# Tuning a nanobody against tail assembly protein Gp24

The target is tail assembly protein Gp24 from Mycobacterium phage L5.

Target sequence: MTNVFTIDAFREEVKKKYAPVLIGLSDDVTVELKPLLKLGQKAREAVVEVFKEFADIPDLEEDDDDELVDEYSLQVCDIIAKAFRLIATKPKKLIAALDEEPDPRIRAELYAAVLNTWKRETQLGEAAPSPS

Starting nanobody, numbered sequentially along its chain: EVQLVESGGGVVQPGRSLRLSCAASGFTIRYSRVHWVRQAPGKGLEWIGYIMHAGFDDYNPSLKSLVTISRDDSTNTLYLQMNSLRAEDTAIYYCAKGGSSAGSGEDIEGLDYWGKGTLVTVSS

Here is the predicted structure of the unmutated complex.
Amino acid sequence: MTNVFTIDAFREEVKKKYAPVLIGLSDDVTVELKPLLKLGQKAREAVVEVFKEFADIPDLEEDDDDELVDEYSLQVCDIIAKAFRLIATKPKKLIAALDEEPDPRIRAELYAAVLNTWKRETQLGEAAPSPS
Amino acid sequence: EVQLVESGGGVVQPGRSLRLSCAASGFTIRYSRVHWVRQAPGKGLEWIGYIMHAGFDDYNPSLKSLVTISRDDSTNTLYLQMNSLRAEDTAIYYCAKGGSSAGSGEDIEGLDYWGKGTLVTVSS
Repeated sequence: MTNVFTIDAFREEVKKKYAPVLIGLSDDVTVELKPLLKLGQKAREAVVEVFKEFADIPDLEEDDDDELVDEYSLQVCDIIAKAFRLIATKPKKLIAALDEEPDPRIRAELYAAVLNTWKRETQLGEAAPSPS
Repeated sequence: EVQLVESGGGVVQPGRSLRLSCAASGFTIRYSRVHWVRQAPGKGLEWIGYIMHAGFDDYNPSLKSLVTISRDDSTNTLYLQMNSLRAEDTAIYYCAKGGSSAGSGEDIEGLDYWGKGTLVTVSS
């Protein structure tokens, strides 16, 4: 029976909380998103305010007008871009890559996928280390 | 007219999983913030989480590891996946939608539309 917890296992679990989230833009290009624990208090508070602004977007009541759906989708992108400017080391590069998508509906989903990935990955340090 | 109809409740053994459904009509779930809320016997309402525009979701921190919210835009249906159920998860589960512009997360007081709920009983 070998049920030993190691300092190296603990180190790796702790390091996950501080690791950047990496977003690949192309085969050779990667942008880093700062982990939540490496944001200062001002940046963390600003990110919370962006999430509040996002949550305050009213529901879209009519979705059979393509122009209104597109405008709604671009509003989603604009708000999430504020978060990228706070968490990404190269926010202009990230935003430009996402904006290559011409369909506003798809673009908004890409923006949200990046932000959701960041949110999920920066909170993954809750798992306990396993014995080695 | 906005309607929300929950289903999938029932009696389950502790430790098992259960998926609840919420059929939505009168609005497009893809462009709305829709919540799951539960009420245990004799207790107040407890917010579980929501999913909203572009698929963004958020959860009650105390339940985050136990639940997952998802949706199927093609059937206009919201889902709540619950894992490792315990006796304390016995409750009526509601899906709800509001026009409230109040802040992110847990402001269930502003939710205008509620389903009738589906009862989940976790028997020991």

All structures and effects on binding described here are computed, and none is measured.

## H53K

What happens when lysine replaces His53 in the binder's CDR2?

Prediction: The substitution is tolerated, with predicted binding about unchanged. His53 rests against target Ile57, Tyr72 and Val76 and hydrogen-bonds to Tyr72. In a shifted pose, Lys53 still touches Ile57 and Tyr72 but bonds to the backbone of target Phe54 and Ile57, so gains and losses may cancel. The starting design remains the running best.

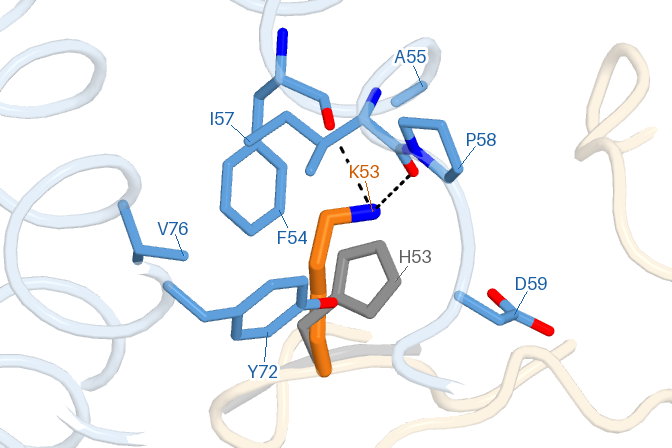
H53K beside target Phe54, Ile57 and Tyr72, with the old side chain in gray, the new one in orange and target residues in blue. The close-ups each come from a single predicted structure, whose polar contacts are dashed; the discussion ignores those that don't recur across predictions.

## Y31W and G55I

How does the binder respond to larger side chains at position 31 in CDR1 and position 55 in CDR2?

Prediction: Computed binding is greatly reduced. Tyr31 ordinarily nestles among target Leu60, Asp63, Val69 and Tyr72, while the backbone of Gly55 bonds to target Asn116. The mutant cannot be placed reliably on the target, so crowding at either site is only a guess.

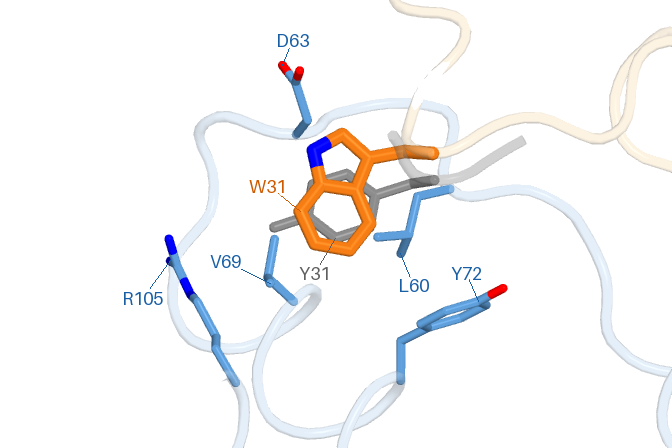
Y31W with target Leu60, Asp63, Val69 and Tyr72.

## A54F and F56H

What if CDR2 gains a phenylalanine at position 54 and trades the one at 56 for histidine?

Prediction: The pair is probably damaging. Binder Phe54 reaches target Tyr72, Val76, Arg105 and Glu109, a region that alanine only grazes. His56 adds hydrogen bonds to target Asn116 and Lys119 but gives up the old ring's contacts with target Phe51 and Leu115. The new contacts may not repay that lost hydrophobic packing.

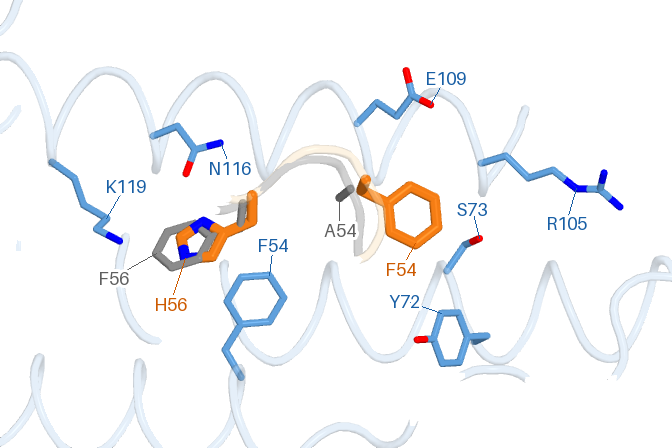
A54F and F56H among target Phe54, Tyr72, Glu109, Asn116 and Lys119.

## H53Q and D57E

Do glutamine at binder position 53 and a longer acid at 57 make a difference?

Prediction: Modelled binding is probably reduced. The pose shifts, and Gln53 bonds to target Asp59 and the Ile57 backbone, losing histidine's bond to Tyr72 and its contact with Val76. Glu57 keeps a backbone bond to target Lys119 but lacks aspartate's salt bridge. Conserving a charge does not always conserve its pairing.

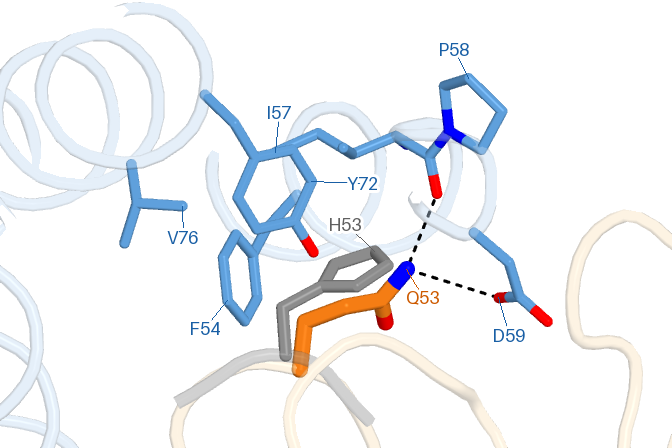
H53Q near target Ile57, Asp59, Tyr72 and Val76.

## S32K and D57Y

What comes of lysine at position 32 in CDR1 together with tyrosine at 57 in CDR2?

Prediction: This mutant is predicted to be advantageous. Lys32 keeps serine's contact with target Asp59 and adds a bond to the target's Leu60 backbone. Tyr57 exchanges the salt bridge to target Lys119 for packing against Asn116 and Lys119, a surface that may suit a broad ring. The comparison cannot separate the two substitutions, and both enter the running best.

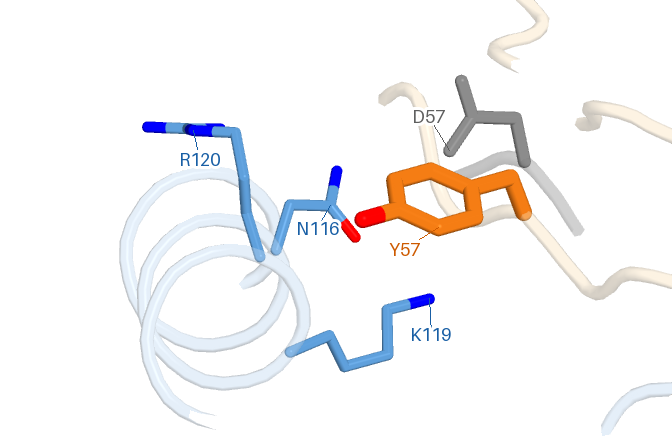
D57Y beside target Asn116, Lys119 and Arg120.

## Y50F

What is the effect of removing the hydroxyl from the binder's Tyr50 in CDR2?

Prediction: Computed binding is reduced. Tyr50 only brushes target Phe51, Phe54 and Ala55, whereas Phe50 settles against Ala55. Elsewhere, binder Arg30 loses its salt bridge to target Glu109, and binder Met52 leaves target Phe54. The hydroxyl may matter indirectly, by helping to position the loops.

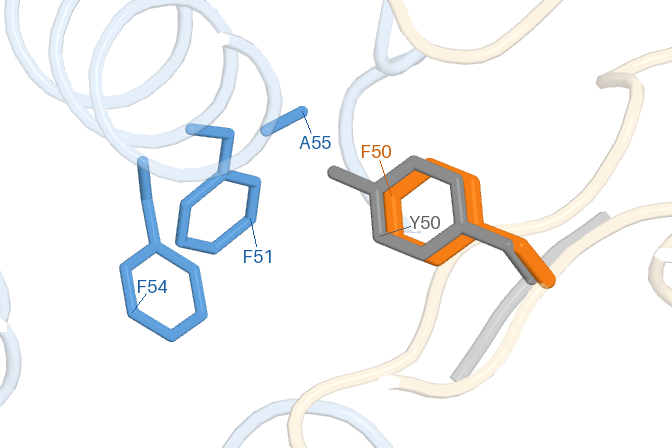
Y50F with target Phe51, Phe54 and Ala55.

## K32S and G55D

Suppose binder position 32 returns to serine while Gly55 becomes aspartate. What follows?

Prediction: The combination is damaging in the model. Ser32 stays against target Asp59 without lysine's bond to Leu60. Asp55 preserves the backbone bond to target Asn116, but nearby binder residues Ala54 and Tyr57 lose their packing against target Ala108 and Asn116, respectively. A side chain at 55 may disturb the loop, although either substitution could contribute.

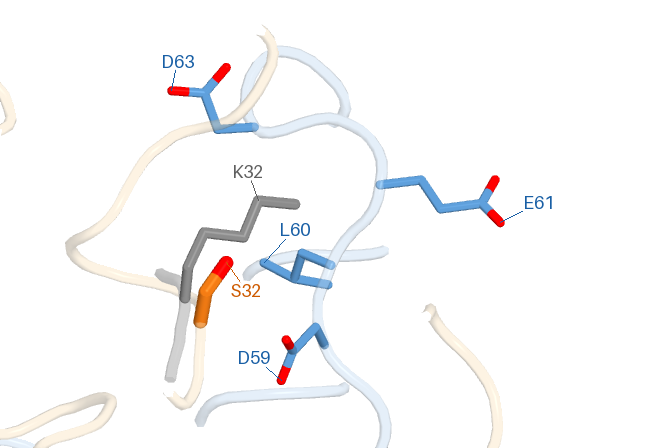
K32S near target Asp59, Leu60, Glu61 and Asp63.

## S100H and S104L

How do bulkier replacements for two CDR3 serines fare?

Prediction: Both are tolerated together, leaving predicted binding essentially unchanged. Binder position 100 moves its contact from target Glu61 to Pro58. Position 104 swaps a backbone bond with target Ala55 for packing against Lys52. These look like even trades, and the running best keeps its serines.

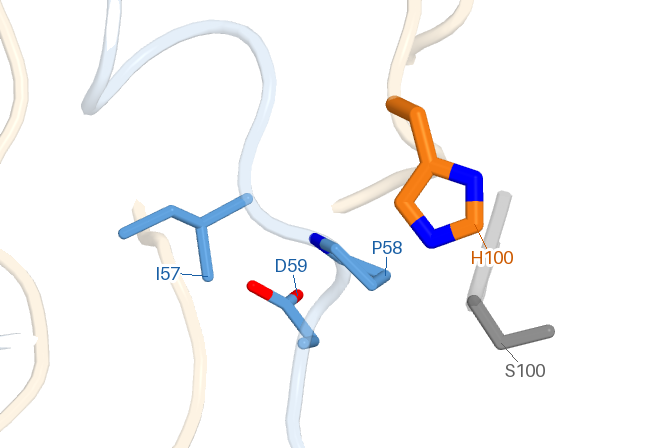
S100H near target Ile57, Pro58 and Asp59, with the old binder laid onto the new pose.

## M52V and H53L

What do two branched hydrophobic residues do at CDR2 positions 52 and 53?

Prediction: They are expected to be severely damaging. Val52 loses methionine's contact with target Phe54. Leu53 touches target Phe54, Tyr72 and Val76 but cannot make the hydrogen bond that histidine now forms with Ser73. Shorter reach at 52, lost polarity at 53, or both could be responsible.

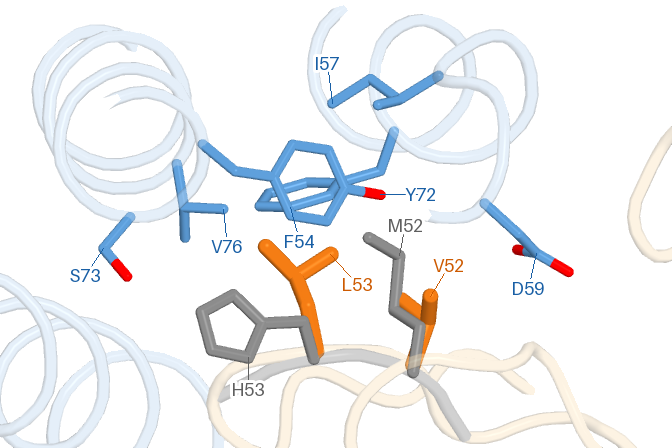
M52V and H53L among target Phe54, Tyr72, Ser73 and Val76.

## T28V and F56V

What about valine at both position 28 in CDR1 and position 56 in CDR2?

Prediction: Modelled binding is slightly improved. Val28 lies against target Asp63, which threonine scarcely reaches. Val56 retains contact with target Phe54 while giving up Phe51 and Leu115, suggesting that a large ring is dispensable here. It is unclear which valine supplies the small gain, and both join the running best.

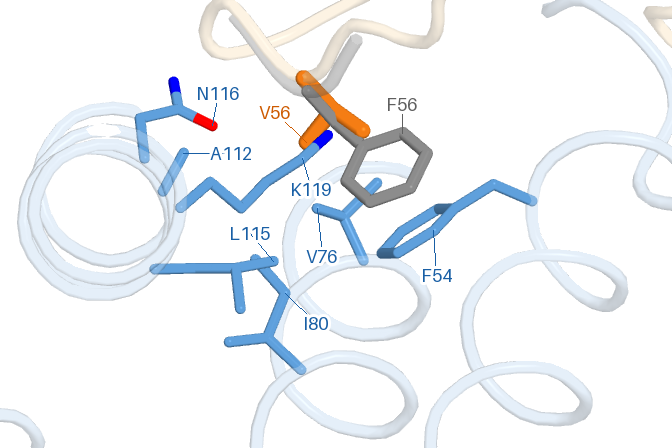
F56V with target Phe54, Leu115, Asn116 and Lys119.

## K32S

With those valines in place, what does serine at binder position 32 do on its own?

Prediction: The substitution is predicted to be advantageous and is carried forward. Lysine's bond to the target's Leu60 backbone disappears, but binder Val28 and Tyr31 both gain backbone-to-backbone bonds with that residue. The smaller side chain may let CDR1 settle closer. In hindsight, D57Y likely drives the gain seen alongside S32K, and G55D the loss seen alongside K32S, though the surrounding sequences differ.

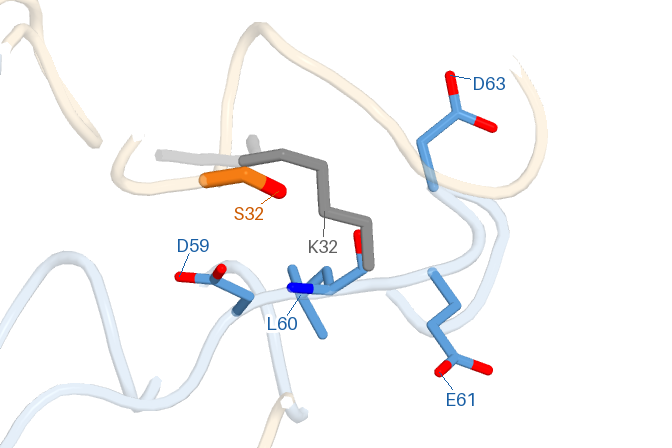
K32S beside target Asp59, Leu60, Glu61 and Asp63.

## R33V

How does valine compare with arginine at position 33 in CDR1?

Prediction: Computed binding is sharply reduced. Val33 still touches target Ala55, but the backbone bond to target Asp59 is gone. The pose shifts, and binder Arg30 switches its salt bridge from target Glu109 to Asp63. Arg33 may help set the orientation of the whole binder.

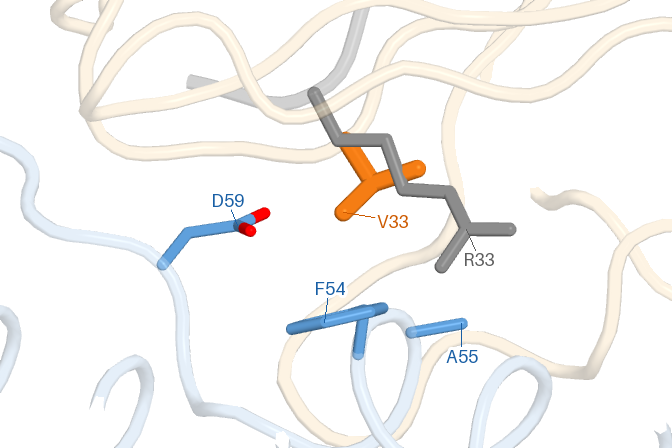
R33V near target Phe54, Ala55 and Asp59.

## H53K and G103M

What happens when lysine at binder position 53 is paired with methionine at 103 in CDR3?

Prediction: This mutant is highly damaging in the model. In an altered pose, Lys53 leaves target Ser73 and Val76 and bonds to the target backbone at Phe54, Ala55 and Ile57. Met103 loses glycine's backbone bond to target Ala55 and finds no lasting contact. Since H53K is tolerated in the starting design, the cost may come from methionine or from lysine's changed surroundings.

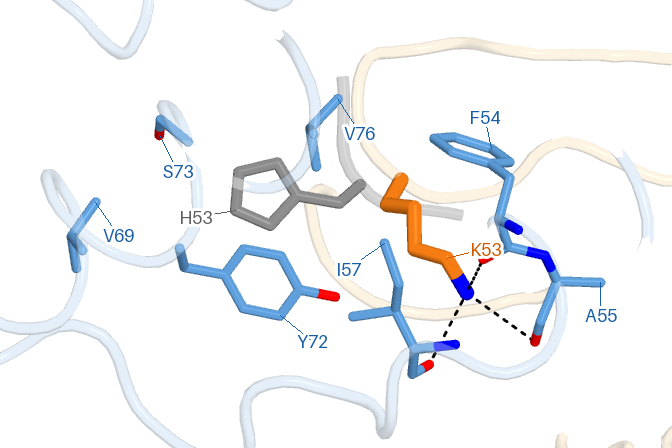
H53K among target Phe54, Ala55, Ile57, Tyr72 and Ser73.

## F27N and Y50V

What results from replacing two binder aromatics, Phe27 in CDR1 and Tyr50 in CDR2, with smaller residues?

Prediction: Modelled binding is greatly reduced. Phe27 only skims target Leu60 and Glu61, as Tyr50 does target Phe54, and neither replacement holds a contact. The pose moves, and binder Val28 loses its hold on target Leu60, Glu62 and Asp63. The rings' direct contacts do not explain so large an effect, but one or both may support the shape of the loops.

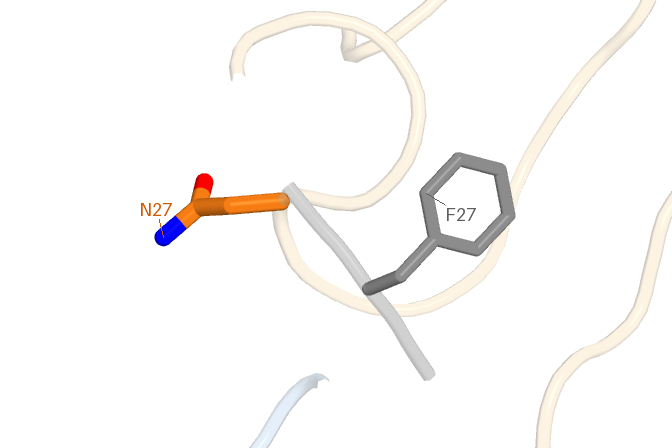
F27N with the old binder laid onto the new pose and no target residue close enough to draw.

## G103N and E106G

What if CDR3 takes asparagine at position 103 and glycine at 106?

Prediction: Computed binding is about unchanged, and the running best stays as it is. Asn103 bonds to target Asp56 and to the Ala55 backbone, glycine's former partner. Gly106 loses most of glutamate's contact with target Ala55, which may offset the addition.

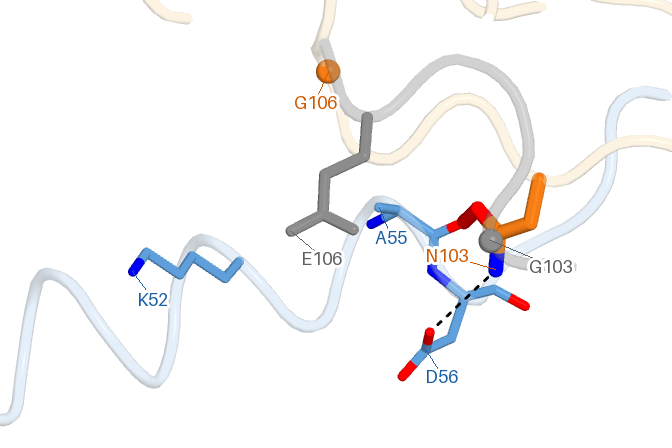
G103N and E106G near target Lys52, Ala55 and Asp56.

## The final design: T28V, F56V and D57Y

The overall best carries these three substitutions, with position 32 back at its original serine. Its predicted binding is greatly improved over the start, and its interface is modelled with confidence.

Final sequence: EVQLVESGGGVVQPGRSLRLSCAASGFVIRYSRVHWVRQAPGKGLEWIGYIMHAGVYDYNPSLKSLVTISRDDSTNTLYLQMNSLRAEDTAIYYCAKGGSSAGSGEDIEGLDYWGKGTLVTVSS

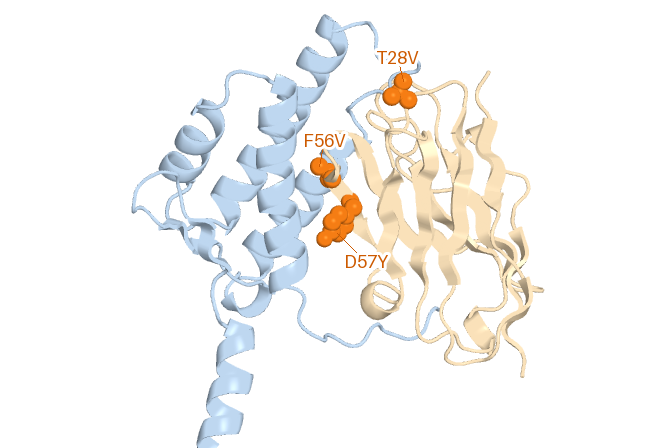
The final complex, with the target in pale blue, the binder in pale orange and the side chains that differ from the start as orange spheres.

## What Gp24 wants from a binder

The predictions favor a CDR1 that lies close along the target loop from Asp59 to Asp63. Binder Val28 and Tyr31 bond to its backbone, a small serine suits position 32, Arg33 appears to steady the pose, and Arg30 pairs with target Glu109.

In CDR2, they favor Met52 against target Phe54 and Ile57, and a histidine at 53 that both packs and hydrogen-bonds along the target helix around Ser73. Small residues at binder positions 54 and 55, a modest hydrophobic side chain at 56 and tyrosine at 57, against target Asn116, complete this face. CDR3 adds a salt bridge from Lys97 to target Asp59 and accepts some variation at 100, 103, 104 and 106.

The predictions argue against removing the binder's Tyr50 hydroxyl or shortening Arg33 to valine. Mutants that enlarge Tyr31, replace Gly55, shrink Phe27 or Met52, or put methionine at 103 are also disfavored, although that evidence comes only from paired substitutions.